An arginine on a helix of the large ribosomal subunit protein uL22 marked one end of this site, where the starting 68-residue minibinder surrounded it with acidic side chains, a proline and a tyrosine.

Target sequence: MEARAIARHIRMSPRKVRLVVDQIRGRSVNEAISVLTFSKKAAAVPVSKTLLSAIANAQDLADRDGDSVDVDELVVSRAFVDEGPTLKRWRARAMGRASPRRRRTSHITVEVTAKEN

Starting binder: PIILPVNDDVTAEGRIGRNEDGEQVLATSFEDKDGDVLEFLEQPVPEDYTEEEARRRVKEKIEIYLEN

The two are predicted to dock like this:
Amino acid sequence: MEARAIARHIRMSPRKVRLVVDQIRGRSVNEAISVLTFSKKAAAVPVSKTLLSAIANAQDLADRDGDSVDVDELVVSRAFVDEGPTLKRWRARAMGRASPRRRRTSHITVEVTAKEN
Amino acid sequence: PIILPVNDDVTAEGRIGRNEDGEQVLATSFEDKDGDVLEFLEQPVPEDYTEEEARRRVKEKIEIYLEN
Repeated sequence: MEARAIARHIRMSPRKVRLVVDQIRGRSVNEAISVLTFSKKAAAVPVSKTLLSAIANAQDLADRDGDSVDVDELVVSRAFVDEGPTLKRWRARAMGRASPRRRRTSHITVEVTAKEN
Repeated sequence: PIILPVNDDVTAEGRIGRNEDGEQVLATSFEDKDGDVLEFLEQPVPEDYTEEEARRRVKEKIEIYLEN
């Protein structure tokens, strides 16, 4: 069982986000939730949302197969940050909804998998 | 597209499609009243994923968004 969530265009620099993501890589989901819940880093918020989304995705995939997933058995098997584009839009008129904010962005990927027992 | 309200200020939109890597994904965006994208999530989904299944997942993402 593997499930993944990707949060794109997080308006936070990859360096700041990686500090938090590195703290959860390889941990059980329960440990990762605790780390993120008690973290004072701003990046813990988007990382936490991405982790929770990945957990929900795992439950969804298992439910489709007529199975269930025990959250206590999930680990963060992959967690990484990619640099996104600077979200200063080139074509404001083409997008129609873009804000003129100049920020480096991040893509956060969190993958959870069940431990083999 | 699935369009659901999140709160007075934010709307969620979900779409099933292919990403740049060719994976079937559910893409969920959270947009403010001005249409600016606040968050954008992708999750891989099976090839036969239905719109009803996607709607449930968008609702779950809304709950996560609101609870932090």

That arginine, target R64, shared its helix with K49, S53, N57 and D60, which faced the binder's first helix. Alongside, the binder's fourth strand paired with the target strand running from R4 to I10. All contacts and outcomes here were computed from predicted structures, and real binding may differ. Each variant was made from the running best, initially the starting binder.

## F40Y

Binder F40, in the fourth strand, made a backbone hydrogen bond with target R8 and lay against R8 and H9. With tyrosine there, predicted affinity was essentially unchanged, and the substitution was not kept. Y40 held on to R8 but not H9, suggesting that the ring's contact with the histidine mattered little.

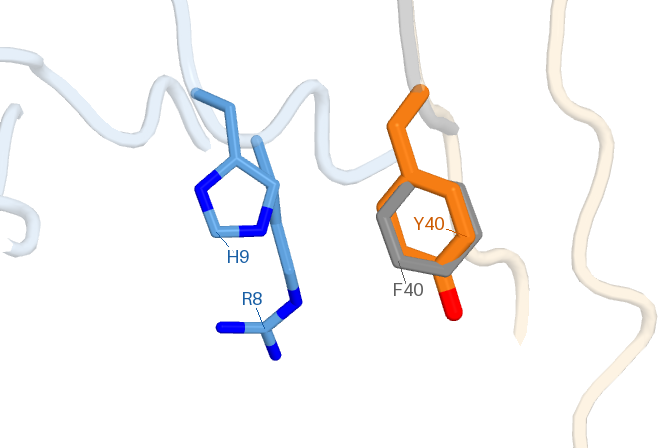
F40Y beside target R8 and H9, with the old side chain gray, the new one orange and target residues blue. Dashes in these pictures mark polar contacts in a single prediction; the discussion ignores those that don't recur across predictions.

## F40D/P44W

This variant replaced the same phenylalanine along with binder P44, which rested on target R4 farther along the strand. Computed binding went down. The binder could not be placed reliably, and neither substitution can be singled out, although aspartate generally suits strands poorly and tryptophan needs much more room than proline.

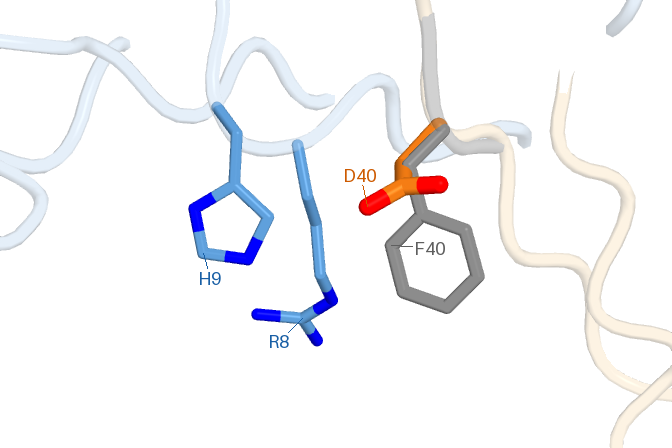
F40D near target R8 and H9, with the variant laid onto the earlier design's pose.

## E53P

E53, in the binder's first helix, lay against target R64 and formed a salt bridge with it. Proline was expected to hurt. No dependable binding geometry emerged; losing the charge and disturbing the helix backbone were both plausible causes.

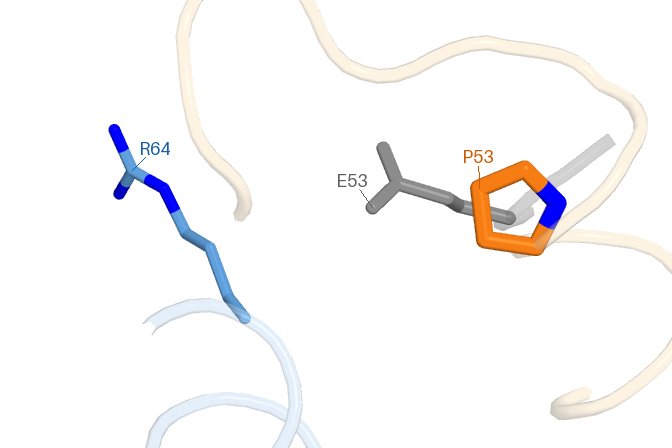
E53P shown with target R64.

## G35K/Y65W

Binder G35 sat in a loop without lasting target contact, while Y65, in the helix, only grazed target K49. The pair was inferior by the score, and its placement was uncertain. The loop may have needed glycine's flexibility, or tryptophan may have fitted poorly beside K49.

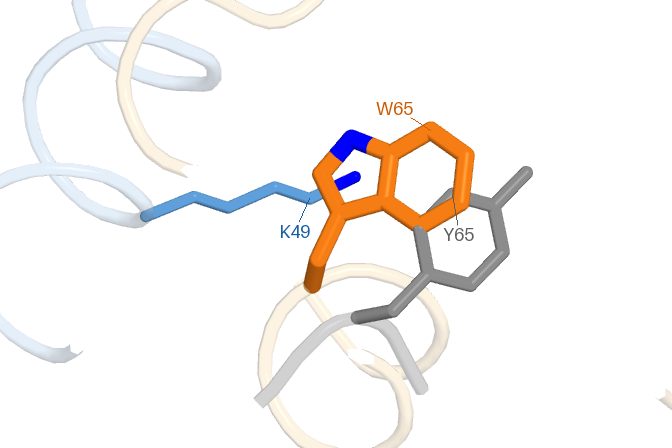
Y65W near target K49, superimposed on the earlier design's pose.

## D36A/D48I

Of these two binder loop aspartates, D36 had no consistent partner on the target and D48 formed a salt bridge with R64. Predicted affinity decreased when both were replaced. Removing an acid from beside the arginine was the likelier cause, but there was no trustworthy model of the complex to support this.

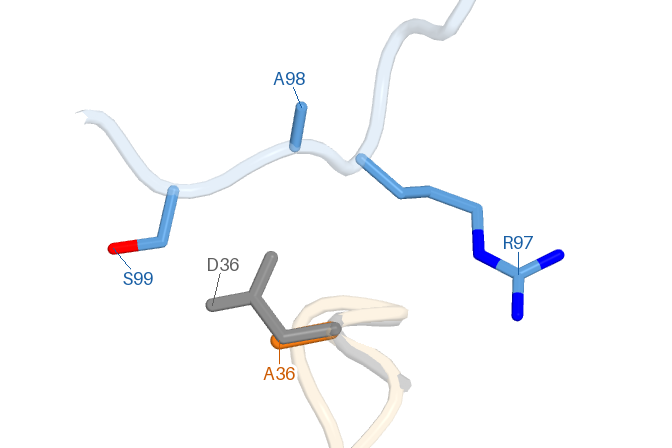
D36A with target R97, A98 and S99, overlaid on the earlier design's pose.

## E23N

From the binder's third strand, E23 made a salt bridge to target R4. Asparagine lowered computed binding and left the pose in doubt. Being shorter and neutral, it probably could not replace glutamate's attraction to the arginine.

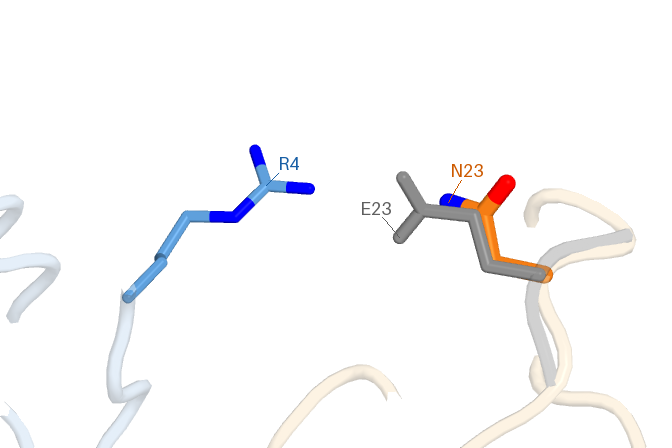
E23N shown with target R4.

## E42N/R57H

Binder E42 made a backbone hydrogen bond with target I6, lay against I6 and R8, and paired its charge with R8. In the helix, binder R57 leaned on target D60 in another salt bridge. Together the substitutions were expected to hurt. The new contacts could not be established, and either change could have been responsible.

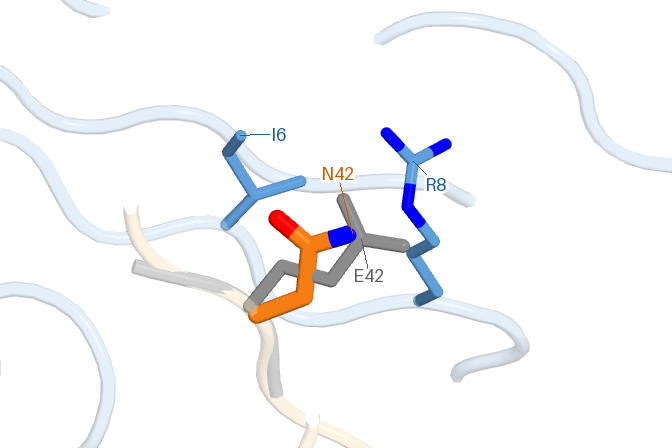
E42N near target I6 and R8, placed in the earlier design's pose.

## E42A/D48F

Here binder E42 and D48, the salt-bridge partners of target R8 and R64 respectively, both became nonpolar. The score rated the variant inferior, and it had no well-defined position on the target. A reasonable inference was that at least one of these arginines needed its acidic partner.

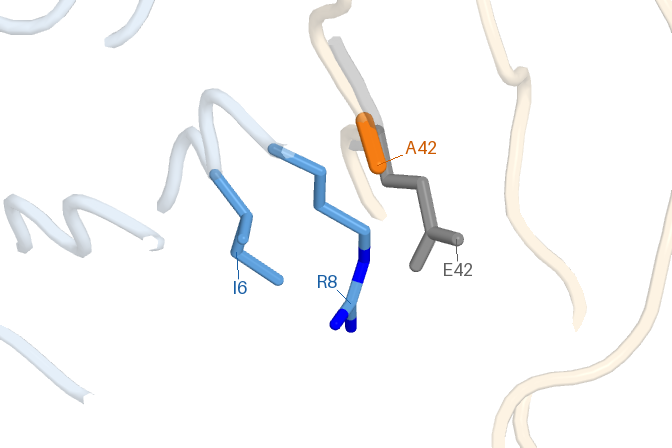
E42A near target I6 and R8, superimposed on the earlier design's pose.

## E53Y

This substitution put an aromatic ring in place of binder E53 and its salt bridge to target R64. Predicted affinity fell, with no reliable pose to inspect. Since helices accommodate tyrosine much more readily than proline, the two results at this position pointed to the lost negative charge as a shared cause.

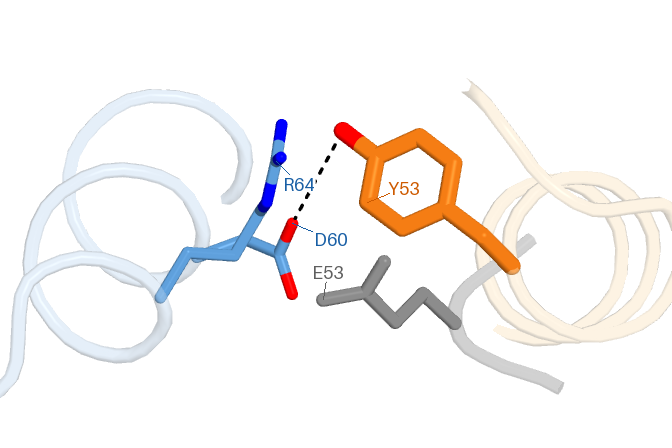
E53Y shown with target D60 and R64.

## E23W

Tryptophan replaced binder E23, the acid paired with target R4. Computed binding went down, and the arrangement of the complex was unresolved. Although tryptophan can stack on arginine, this result and E23N both suggested that the position called for a carboxylate.

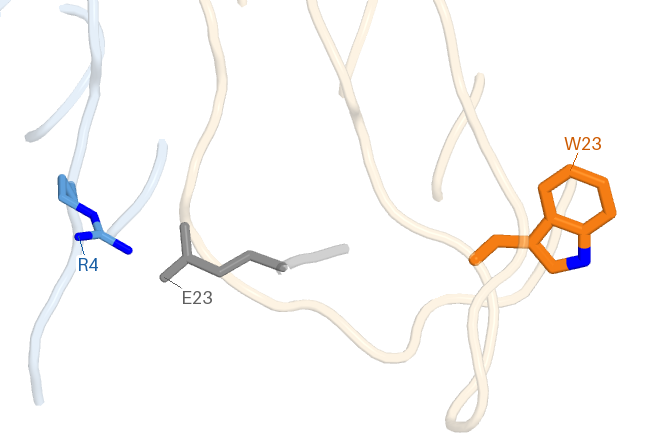
E23W near target R4, overlaid on the earlier design's pose.

## V37R

Binder V37 lay in the loop before the fourth strand and made no persistent contact with the target. Arginine increased predicted affinity, and this variant became the running best. R37 only brushed target H9 and R11, while binder E53 stopped packing against R64 but retained its salt bridge. A long polar side chain may have suited this edge of the site, though such light contacts did not explain the gain.

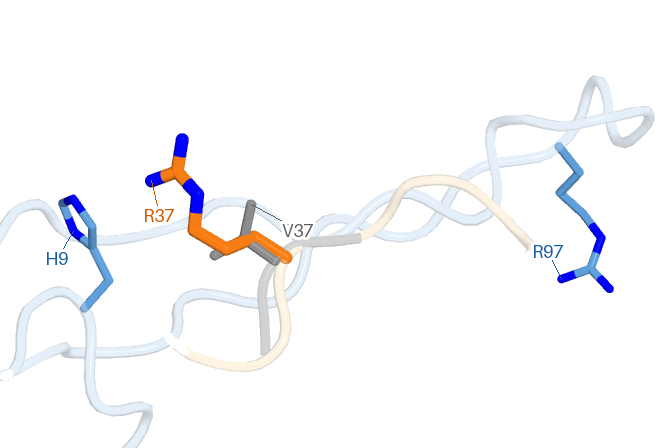
V37R shown with target H9 and R97.

## E39M/F40E

In the binder's fourth strand, E39 formed a salt bridge with target K49, and F40 covered R8 and H9. Computed binding rose sharply with the double substitution, which was carried forward alongside V37R.

M39 now nestled against target I10, and E40 preserved the backbone bond to R8. Binder R37 gained packing with H9, binder E60 with A56 and binder I64 with S53, whereas binder E42 and N68 lost packing with R8 and K49, respectively. Methionine plausibly supplied a hydrophobic match for I10, and glutamate may have suited the positive surroundings of R8. Neither was tested alone, so the credit belonged to the pair.

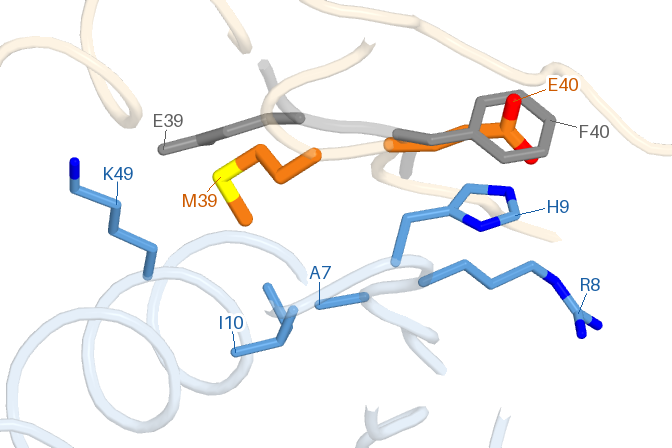
E39M/F40E among target A7, R8, H9, I10 and K49.

## I64W

Binder I64 sat against K49, L52 and S53 on the target helix. Tryptophan was expected to hurt badly. W64 still reached K49 and L52 but not S53. Nearby, binder E60 came off A56, K61 came off S53 and Y65 lost a backbone hydrogen bond to K49, although M39 gained contact with that lysine. The large ring probably kept the two helices from fitting closely.

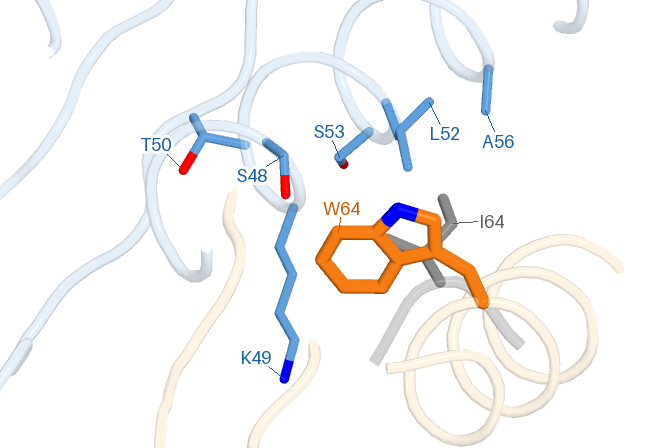
I64W among target S48, K49, T50, L52, S53 and A56.

## R37D/L41D

Aspartates replaced binder R37, which rested on target H9, and L41, which spanned A7 on the target strand and S53 on its helix. Predicted affinity dropped steeply, and the binder could no longer be positioned with confidence. Burying a charge in the leucine's place was a likely cause, but the charge reversal at position 37 may have contributed.

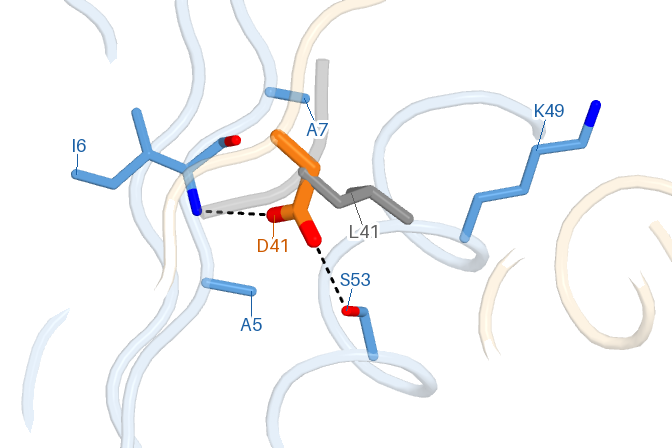
L41D among target A5, I6, A7, K49 and S53.

## K61R

From the binder helix, K61 touched target S53 and hydrogen bonded to N57. The arginine variant was inferior by the score. R61 bonded to both the side chain and backbone of S53 but gave up N57; binder Q43 also lost its packing with N57, and binder E60 with A56. The charge was the same, so the larger head group may have unsettled its neighbors.

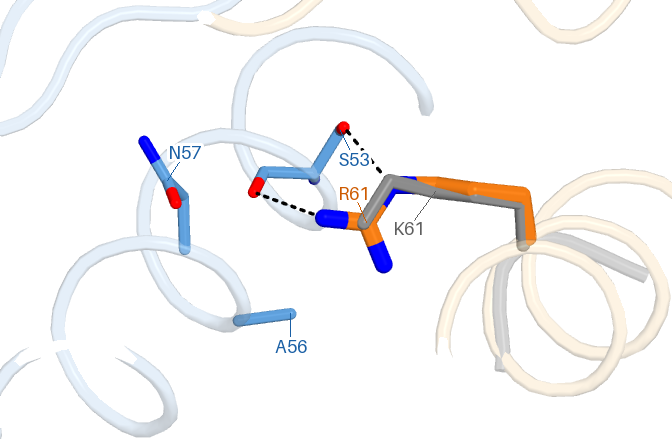
K61R shown with target S53, A56 and N57.

## E42G/E53G

Glycines removed the side chains of binder E42 and E53, which formed salt bridges with target R8 and R64, respectively. Computed binding fell a long way. G42 kept the backbone bond to I6, but both salt bridges vanished, as did the contacts of binder P44 with R4 and binder P46 with L61, and the hydrogen bond from Y49 to D60. Binder M39 picked up target P46 and K49. Lost charge pairing and a more flexible backbone probably both played a part.

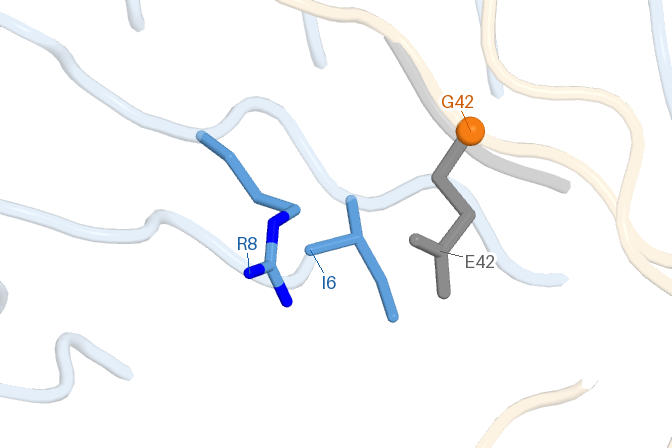
E42G shown with target I6 and R8.

## D36T

In the running best, the binder's loop residue D36 made only glancing contact with target R11. Threonine left predicted affinity about level and was not adopted. It touched R11 just as lightly, consistent with a peripheral position.

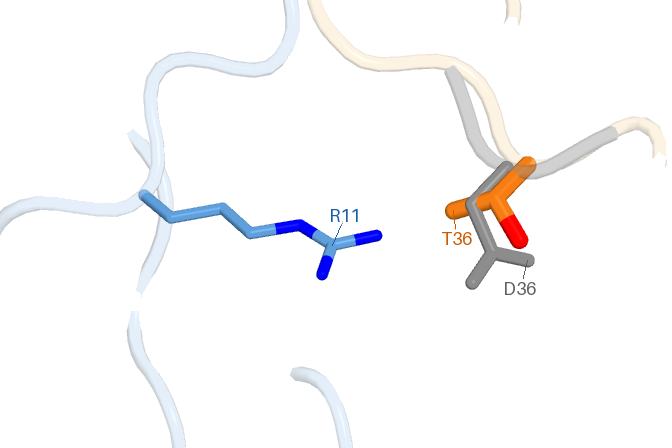
D36T shown with target R11.

## R57D/Y65M

Binder R57 formed a salt bridge with target D60, and Y65 had a backbone hydrogen bond to K49. Changing both made no clear difference to computed binding, so the running best stayed.

Binder D57 and E60 now sat close to the like charge of target D60. Binder Y49 lost its hydrogen bond to D60 and its packing with R64, and K61 came off S53. Meanwhile M65 lay against K49, and binder I64 gained a backbone hydrogen bond to it. Those gains may have offset the losses, or the salt bridge may have been worth little.

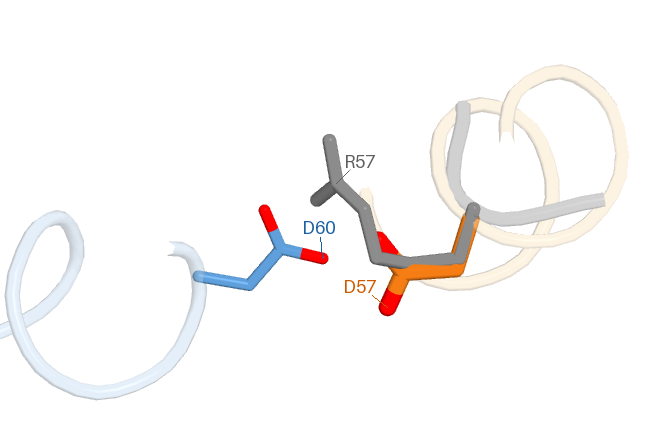
R57D shown with target D60.

## R57Q

This time binder R57, which both touched target D60 and paired with its charge, was changed alone. Glutamine was expected to help, and the variant became the running best. Q57 stayed against D60 without a salt bridge, suggesting that this charge pair was dispensable. The contacts did not reveal why the neutral side chain was preferred.

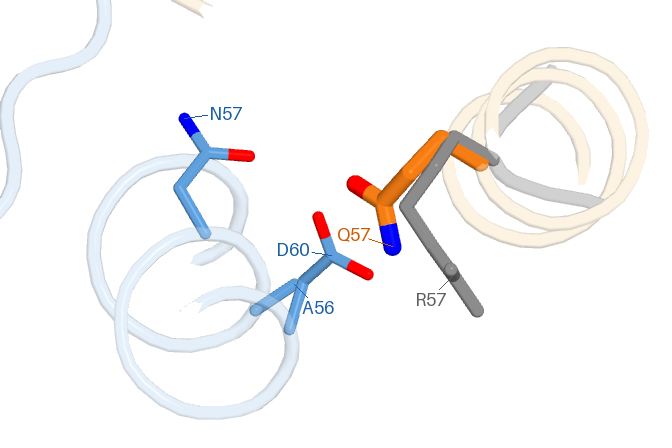
R57Q shown with target A56, N57 and D60.

## The resulting binder

The best design overall carried V37R/E39M/F40E/R57Q. It was far superior to the start by the score, and its interface was predicted with confidence.

Final binder: PIILPVNDDVTAEGRIGRNEDGEQVLATSFEDKDGDRLMELEQPVPEDYTEEEARRQVKEKIEIYLEN

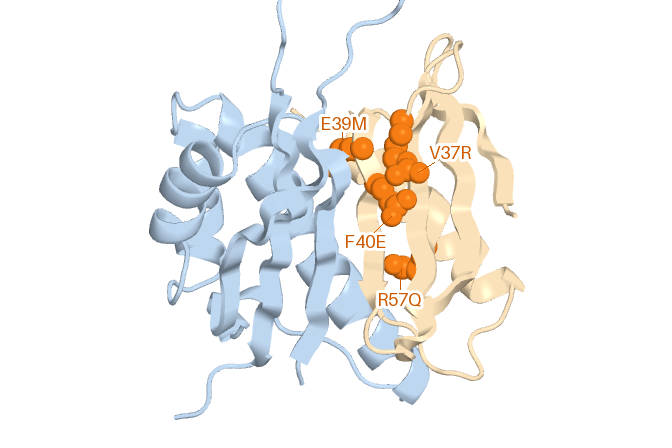
The whole final complex, with the target pale blue, the binder pale orange and side chains that differ from the start as orange spheres.

## What the predictions favored

Along the target strand, the predictions favored backbone pairing from binder positions 40 and 42 to R8 and I6, with hydrophobic side chains at 39 and 41 against I10 and A7. Methionine at 39 was supported only in combination with glutamate at 40. Acids were preferred opposite the target's arginines: binder E23 for R4 and E53 for R64 had the clearest support, while the case for E42 at R8 and D48 at R64 rested on double substitutions. In the loop, binder R37 was favored over valine, and in the final model it hydrogen bonded to target H9 and R11.

Against the target helix, the preferred binder residues were a compact hydrophobic I64, K61 bonded to N57, and a neutral, polar Q57 beside D60. The predictions argued against extra bulk at binder positions 61 and 64 and against removing the acids at 23 and 53. Less directly, they also disfavored a charge at 41 and glycines within the contacting strand and helix.